Designing a minibinder for a GntR family transcriptional regulator

The target is a DNA-binding GntR family transcriptional regulator from Actinomycetes.

Target sequence: MTALQTTSTRDALVGEVRKLILSGELAPGASLTETMLASMFGVARPTIRSALQELVARNLARRASGRSLIVPVLTEADVRDLFFVRTPLELEAVRIIVESGASLSEPERLLAKMDALGPDVSWADRVELHTEFHIALIAAAGSPRLNRIYPAMQEEMQLCLAQLHNFYPGGDNLAAEHRRLLAAIGSGDVAVAQAEMSDHLAVALRHIAARRPA

Starting binder sequence: MKKFKSKKFEKKLKKVMKKLQKKKDQTDDLSELLRFVRKQYKKFRNELDEDDDVDEEEKEELMEELSKFINKLF

Folding the sequences together gives this model.
Amino acid sequence: MTALQTTSTRDALVGEVRKLILSGELAPGASLTETMLASMFGVARPTIRSALQELVARNLARRASGRSLIVPVLTEADVRDLFFVRTPLELEAVRIIVESGASLSEPERLLAKMDALGPDVSWADRVELHTEFHIALIAAAGSPRLNRIYPAMQEEMQLCLAQLHNFYPGGDNLAAEHRRLLAAIGSGDVAVAQAEMSDHLAVALRHIAARRPA
Amino acid sequence: MKKFKSKKFEKKLKKVMKKLQKKKDQTDDLSELLRFVRKQYKKFRNELDEDDDVDEEEKEELMEELSKFINKLF
């Protein structure tokens, strides 16, 4: 029975539009209209409207002046504000993960997938896997409220990376950084784990700030 | 299927619909299907837009017929 077609098609459409945004094919500030998406996909307008609503809910589309939707334009100030909120939440999550002895099997599985990526995999697909890794890591803290709010922050963070840092360094560097982080969290020492997470966040912020000279 | 003045594009439309149906039958991955649909839809539209013999109303009708078929796939 095909009772779930609209919901399934909407999710696929959201995923495809997200890839276009992350690749830059839909540029920052570009209009996201029913007409434009219909001309790209040929899909029914109610499905497109539903996908646009989901994109707004996930911070992948923003209302501009009036009622128009655009691809968000993200700034260095947005990045600094995201790190301002992320840092205390992620350090506390790390403490809970270490103290509870939470399983890291899901972030380890995702890290192995990051290690296995070949050179032909698109930057957008790499960014999606990176986002999944961070969400899975923080989910290990077991906080329902954090699980509701954190994924949107990470998706917005990955959008910032796509717009402000046109190319993230190759998979070897990315995987090595996250392997070191995971090893520190698995050490059983809260101070070591929090120090590595803090350093990880600080390095990421410095890279983004350095890539946007005045 | 609606009848069109351009037999050239009526034939092309039938070919695209057949390709889309075949792809639908070959995969249960909606993202893969949607990527294929996007490519075929764009190709058909571009070929139609470059043609000088088909009037604008018929171009719109051809695209609408393709869209109707696409929406039955999902």
């Amino acid at each position: 029975m095909t009772a779930l077609q609209t919901t399934s098609t909407r999710d696929a459409l959201v995923g495809e539009v997200r890839k276009l945004i992350l690749s830059g094919e839909l540029a920052p500030g570009a209009s996201l209209t029913e007409t434009m998406l219909a001309s790209m996909f040929g899909v029914a307008r109610p499905t497109i409207r539903s996908a646009l609503q989901e994109l707004v809910a996930r911070n992948l589309a923003r209302r501009a002046s009036g009622r128009s939707l655009i691809v968000p334009v993200l700034t260095e100030a947005d990045v600094r504000d995201l790190f301002f909120v992320r840092t205390p939440l992620e350090l506390e999550a790390v403490r809970i993960i270490v103290e509870s002895g939470a399983s890291l099997s899901e972030p380890e599985r995702l890290l192995a997938k990051m290690d296995a990526l070949g050179p032909d995999v698109s930057w957008a697909d790499r960014v999606e896997l990176h986002t999944e890794f961070h969400i899975a890591l923080i989910a290990a803290a077991g906080s329902p409220r954090l699980n509701r709010i954190y994924p949107a922050m990470q998706e917005e963070m990955q959008l910032c990376l796509a717009q402000l840092h046109n190319f993230y360094p190759g998979g070897d560097n990315l995987a090595a950084e996250h392997r070191r982080l995971l090893a520190a969290i698995g050490s059983g020492d809260v101070a070591v784990a929090q120090a590595e997470m803090s350093d990880h966040l600080a390095v990421a912020l410095r890279h983004i700030a350095a890539r946007r000279p005045a | 299927m609606k009848k069109f003045k351009s037999k050239k594009f009526e034939k092309k439309l039938k070919k695209v619909m057949k390709k889309l149906q075949k792809k639908k039958d070959q995969t249960d991955d909606l993202s893969e299907l949607l990527r294929f649909v996007r490519k075929q839809y764009k190709k058909f539209r571009n070929e139609l837009d470059e043609d000088d013999d088909v009037d604008e109303e018929e171009k719109e009708e051809l695209m609408e017929e393709l869209s109707k078929f696409i929406n039955k796939l999902f």

All structures and binding outcomes described here are computed predictions, not measurements.

1. The mutation R38I replaces an arginine in the binder's second helix that lies against target L20, M40 and F41 and forms a salt bridge with target E25. With R38I, the predicted association with the target deteriorates sharply. The variant cannot be placed reliably on the target, and R38 stays. Arginine probably suits this site because its long stem covers hydrophobic residues while its charged tip reaches the glutamate; isoleucine is short and uncharged.

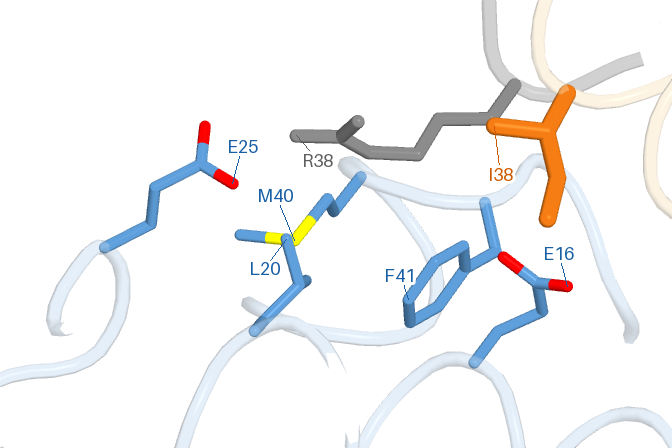
R38I beside target E16, L20, E25, M40 and F41, with the old side chain gray, the new one orange and target residues blue. In every panel, a dashed line is a polar contact in that particular model; the text goes by what most predictions agree on, which may be fewer bonds.

2. S31G removes a serine side chain in helix 2 that only grazes target A12 and E16. All told, the S31G variant is predicted to bind more strongly, and it becomes the best design so far. Glycine grazes the same residues, while binder L34 loses its packing against target F41. These contacts do not explain the gain, though a minimal residue may let the helix settle more comfortably.

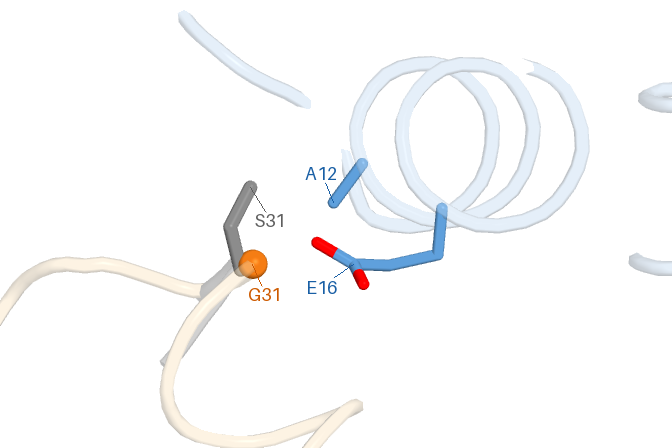
S31G beside target A12 and E16.

3. S67F puts an aromatic ring in helix 3, where the serine makes only faint contact with target G42. The variant's computed affinity falls far below that of the best design so far. The ring rests on target G42, V43 and A44, but binder Y41 loses its packing against target F41, as does binder I70 against target G42. The added bulk seems to displace its neighbors, so new contacts need not mean a better fit.

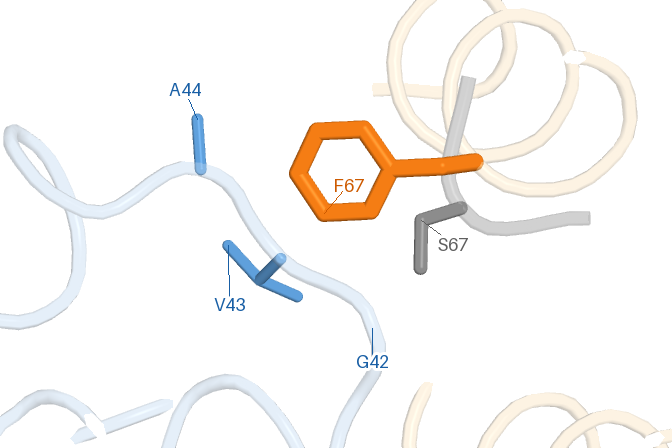
S67F beside target G42, V43 and A44.

4. I70L changes the branching of a helix 3 side chain that sits against target G42. With I70L, the modelled association weakens greatly. Leucine still meets G42, but packing is lost between binder Y41 and target F41 and between binder N71 and target V43. Because the two isomers are alike in size and hydrophobicity, the shape of isoleucine probably matters.

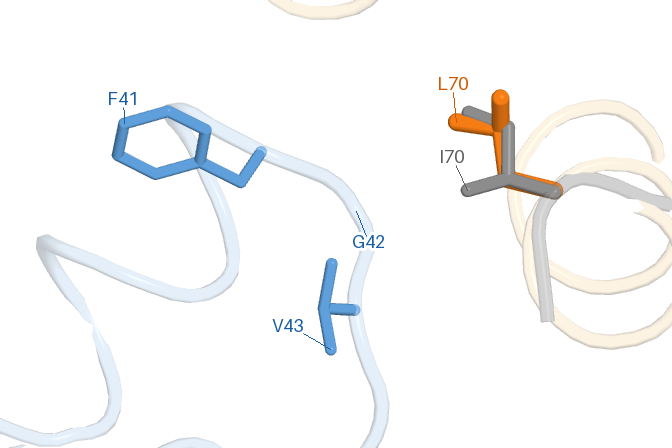
I70L beside target F41, G42 and V43.

5. F74N places a polar amide at the binder's C-terminus, where phenylalanine rests against target T9. Overall, the F74N variant is expected to bind far more weakly. No dependable bound arrangement emerges. A plausible reason is that asparagine offers too little nonpolar surface to cover the threonine's methyl group.

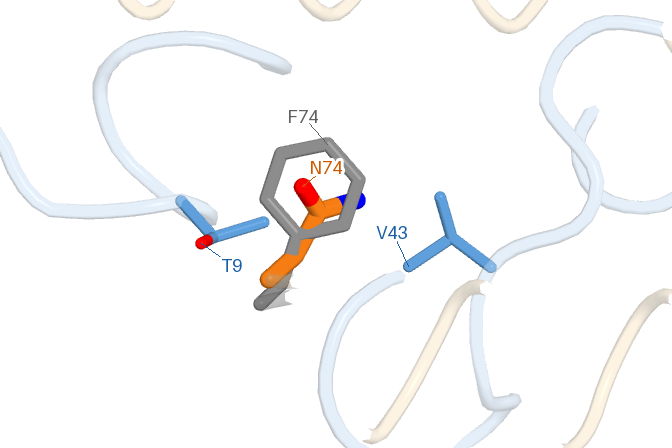
F74N beside target T9 and V43.

6. G31Y, R38H and S67H are made together. Binder G31 skims target A12 and E16, binder R38 spans target L20, M40, F41 and E25, and binder S67 skims target G42. Predicted affinity declines steeply relative to the best design so far. The binder has no well-defined position on the target. Crowding at the two small sites and the loss of arginine's reach could each contribute.

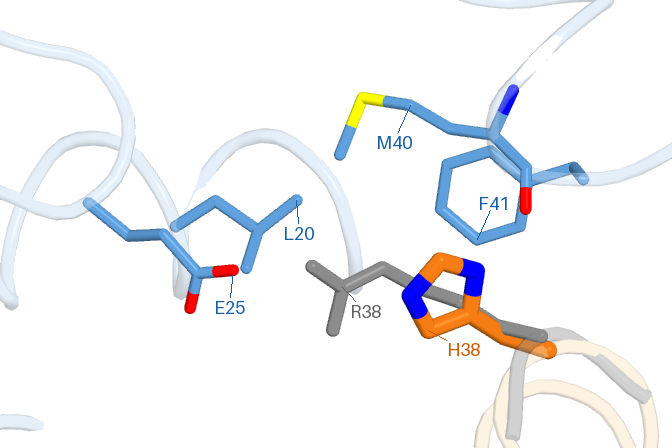
R38H, overlaid on the earlier design's pose, with target L20, E25, M40 and F41.

7. R38I, R45Q and S67Q alter the arginine paired with target E25, a helix 2 arginine that hydrogen-bonds to the backbone of target S39, and the serine near target G42. With these mutations, the predicted association deteriorates severely. The complex is too uncertain to show contacts. R38I was already damaging alone, so the result says little about either glutamine.

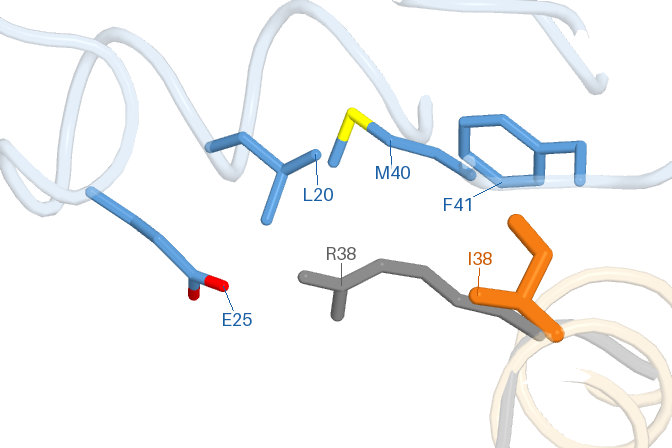
R38I, overlaid on the earlier design's pose, with target L20, E25, M40 and F41.

8. L30A shortens a helix 2 leucine that lies against target loop residues T7 and S8. On balance, the L30A variant is predicted to bind more weakly. Alanine only brushes target T7, S8 and A12, although binder L34 regains its packing against target F41. A methyl group is probably too short to cover the loop.

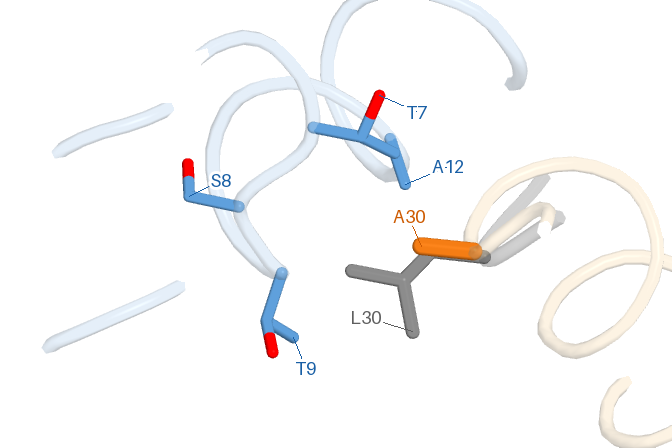
L30A beside target T7, S8, T9 and A12.

9. F74L exchanges the binder's terminal ring, which contacts target T9, for a branched aliphatic side chain. Computed affinity improves over the best design so far, and F74L is carried forward with S31G. Leucine keeps the packing against T9, and its backbone forms a hydrogen bond to that residue. Taken with F74N, this suggests that the site favors a nonpolar group but does not need a ring.

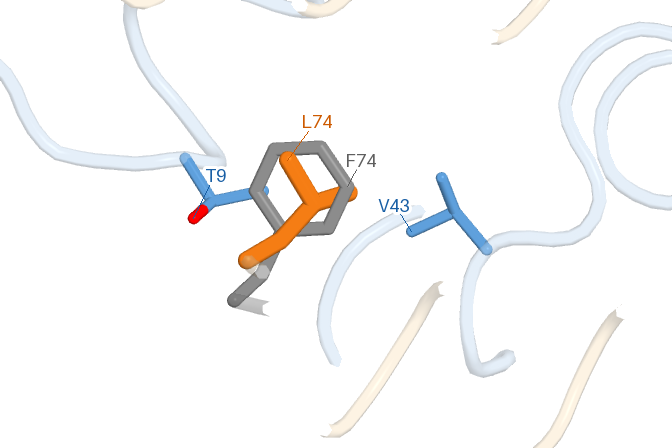
F74L beside target T9 and V43.

10. R38Y, N71V and L74H are combined. Binder R38 covers target L20, M40 and F41 and pairs with E25, and binder L74 holds target T9. In helix 3, binder N71 hydrogen-bonds to the backbone of target G42 and A44 and lies against V43 and A44. With these mutations, the modelled association worsens greatly. Tyrosine keeps the hydrophobic contacts without the salt bridge, valine meets only target G42, and histidine moves to target G42 and the backbone of F41. Binder L34 and R35 also stop packing against target E16. The lost polar interactions are a likely cause, though no single mutation can be blamed.

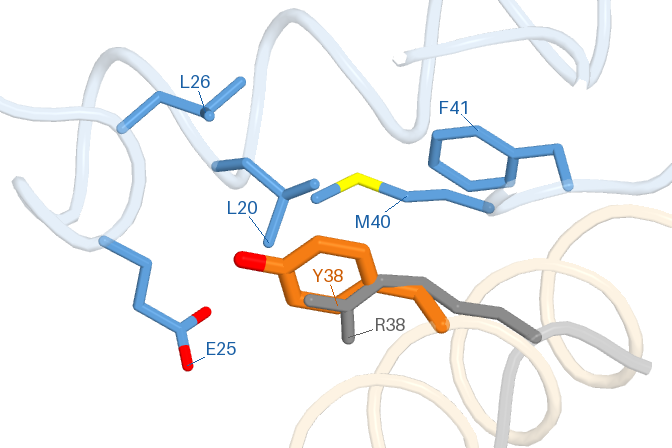
R38Y beside target L20, E25, L26, M40 and F41.

11. L30S, V37I and S67Y come together. In the best design so far, binder L30 lightly touches target T7, S8, T9 and A12, binder V37 in helix 2 grazes target F41, and binder S67 sits against target G42, hydrogen-bonded to its backbone. All told, this variant is predicted to bind much more weakly. The new serine and isoleucine make only marginal contact, the tyrosine lies on target G42 and A44 without the hydrogen bond, and binder L74 loses its bond to target T9. Bulk at position 67 may again be disruptive, but its effect is not isolated.

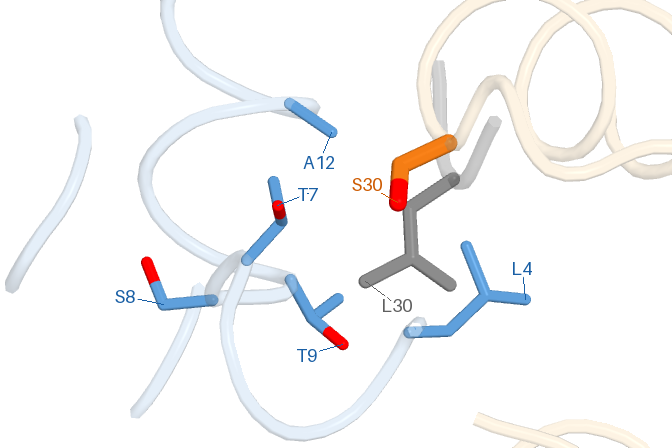
L30S beside target L4, T7, S8, T9 and A12.

12. L30A is now made in the design carrying F74L, where binder L30 only skims target T7, S8, T9 and A12. Computed affinity declines relative to the best design so far. Alanine retains faint contact with target S8 and A12, and binder S67 no longer packs against target G42. Leucine thus seems useful even when its contacts look slight.

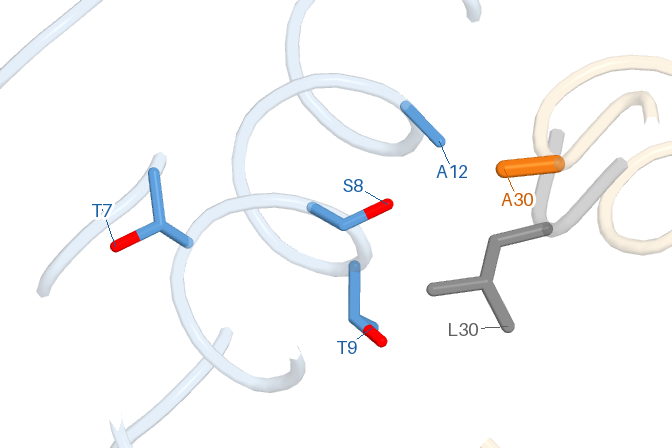
L30A with target T7, S8, T9 and A12.

13. L30F, L34F and N71F each introduce phenylalanine. Binder L30 borders the loop at target T7 and S8, binder L34 in helix 2 nestles against target A12, L13 and E16, and binder N71 bonds to the backbone of target G42 and A44. With these rings, the predicted association deteriorates drastically. No reliable complex forms in the prediction. The rings may overfill the leucine sites, and a phenyl group cannot replace asparagine's hydrogen bonds.

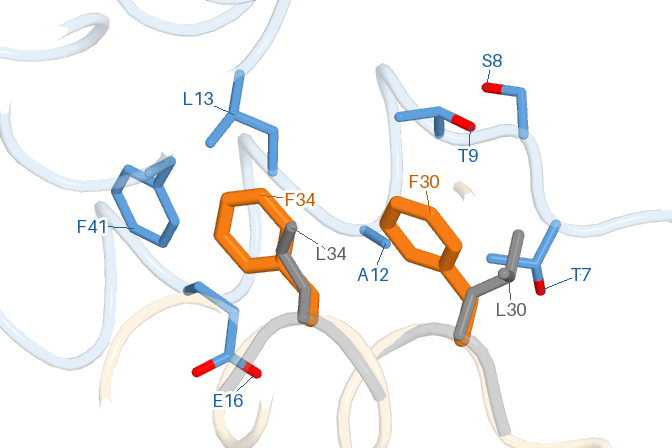
L34F and L30F, overlaid on the earlier design's pose, with target T7, S8, T9, A12, L13, E16 and F41.

14. L30F, L34Y and R35K alter the same two leucines and a helix 2 arginine that lies against target E16, forming a salt bridge with it close to the positive target K19. Overall, the variant is expected to bind far more weakly. Its placement on the target is uncertain. Lysine preserves the charge, so oversized rings are a reasonable suspect, although arginine's shape may also matter.

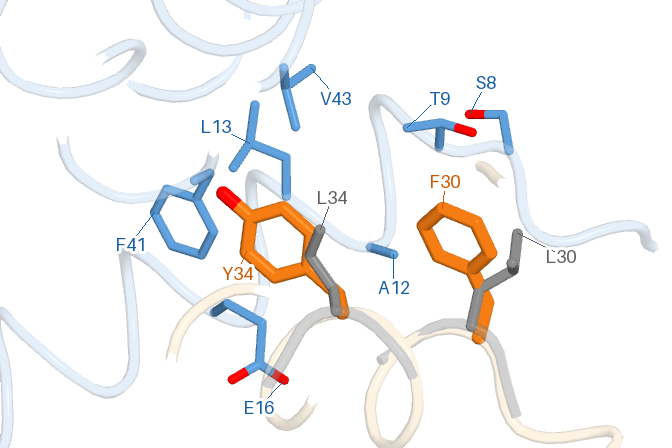
L34Y and L30F, overlaid on the earlier design's pose, with target S8, T9, A12, L13, E16 and F41.

15. F9A, Y41M and N46D are made together. Binder F9 in helix 1 and N46 in helix 2 have no persistent target contact, whereas binder Y41 in helix 2 lies across target S39, F41 and G42. Computed affinity improves over the best design so far, and all three mutations are kept. Methionine contacts target F41 and G42, while the new alanine and aspartate remain outside the interface. Binder V37 now packs against target F41, and binder R45 gains a hydrogen bond to target S39. In exchange, binder S67 loses its hold on target G42, and binder N71 its packing against target V43. Flexible methionine may let helix 2 sit closer, but the credit cannot be divided.

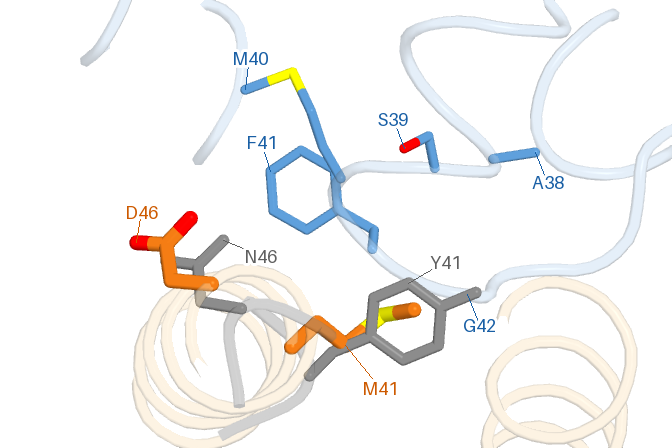
Y41M and N46D beside target A38, S39, M40, F41 and G42.

16. G31K, E32N and R38F all lie in helix 2. The glycine grazes target A12 and E16, the glutamate grazes target E16, and the arginine spans target L20, M40, F41 and E25. With these mutations, the modelled association weakens severely. The binder finds no convincing position. Phenylalanine cannot form the salt bridge, and lysine may crowd position 31; either could contribute.

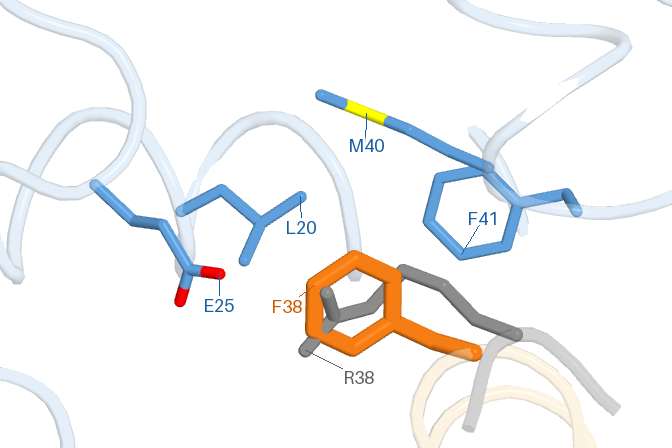
R38F beside target L20, E25, M40 and F41.

17. E32D, L34F and R35L change the binder residues around target E16. The glutamate brushes it, the arginine pairs with it, and the leucine contacts it along with target A12, L13 and F41. All told, this variant is predicted to bind much more weakly. No trustworthy contacts can be read. A ring at position 34 and the loss of charge at position 35 are both plausible causes.

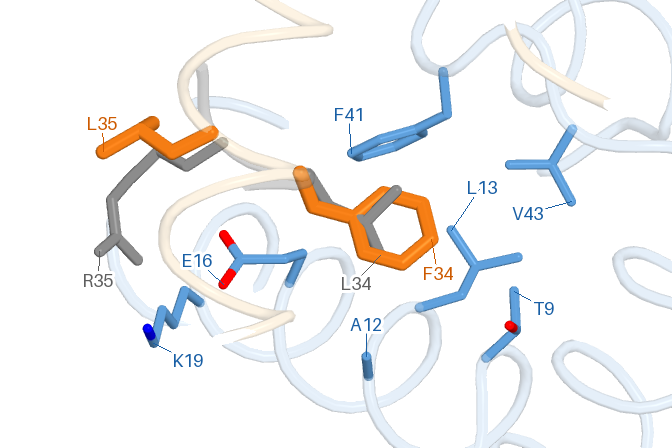
L34F and R35L beside target A12, L13, E16, K19 and F41.

18. V37E introduces a negative charge in helix 2, where valine now rests against target F41. Computed affinity declines relative to the best design so far, and valine stays. Glutamate makes only glancing contact with the ring, probably because its carboxylate prefers water to a hydrophobic surface.

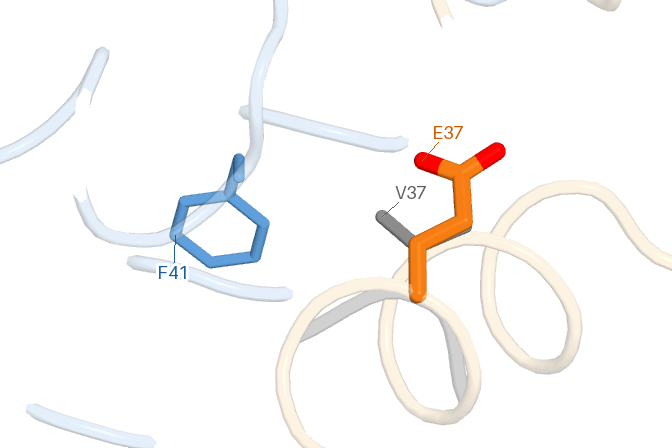
V37E beside target F41.

The best design overall carries F9A, S31G, Y41M, N46D and F74L. It is predicted to bind far better than the starting design, and its interface is modelled with confidence.

Final binder sequence: MKKFKSKKAEKKLKKVMKKLQKKKDQTDDLGELLRFVRKQMKKFRDELDEDDDVDEEEKEELMEELSKFINKLL

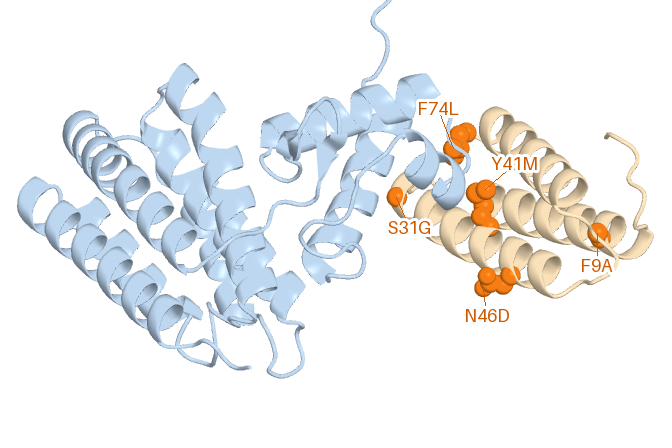
The final complex, with the target pale blue, the binder pale orange and side chains that differ from the start as orange spheres.

The predictions favor an interface carried mainly by binder helix 2. Position 38 calls for arginine, which both covers target L20, M40 and F41 and pairs with target E25. Binder L34 fits against target A12, L13, E16 and F41, and binder R35 pairs with target E16, although these two were changed only alongside other mutations. Moderately sized nonpolar side chains suit the remaining packing sites: binder L30 at target T7 and S8, binder V37 and M41 at target F41, and binder L74 at target T9. Along the target's stretch from S39 to A44, the favored design uses binder R45 and N71 for hydrogen bonds and isoleucine at position 70 for shape.

The predictions also favor keeping binder positions 31 and 67 small, with glycine and serine. They argue against replacing R38, shortening L30, or introducing bulk at 67, leucine at 70, a negative charge at 37 or a polar side chain at 74. Aromatic rings at binder positions 30 and 34 also look unfavorable, though that evidence comes only from combined mutations.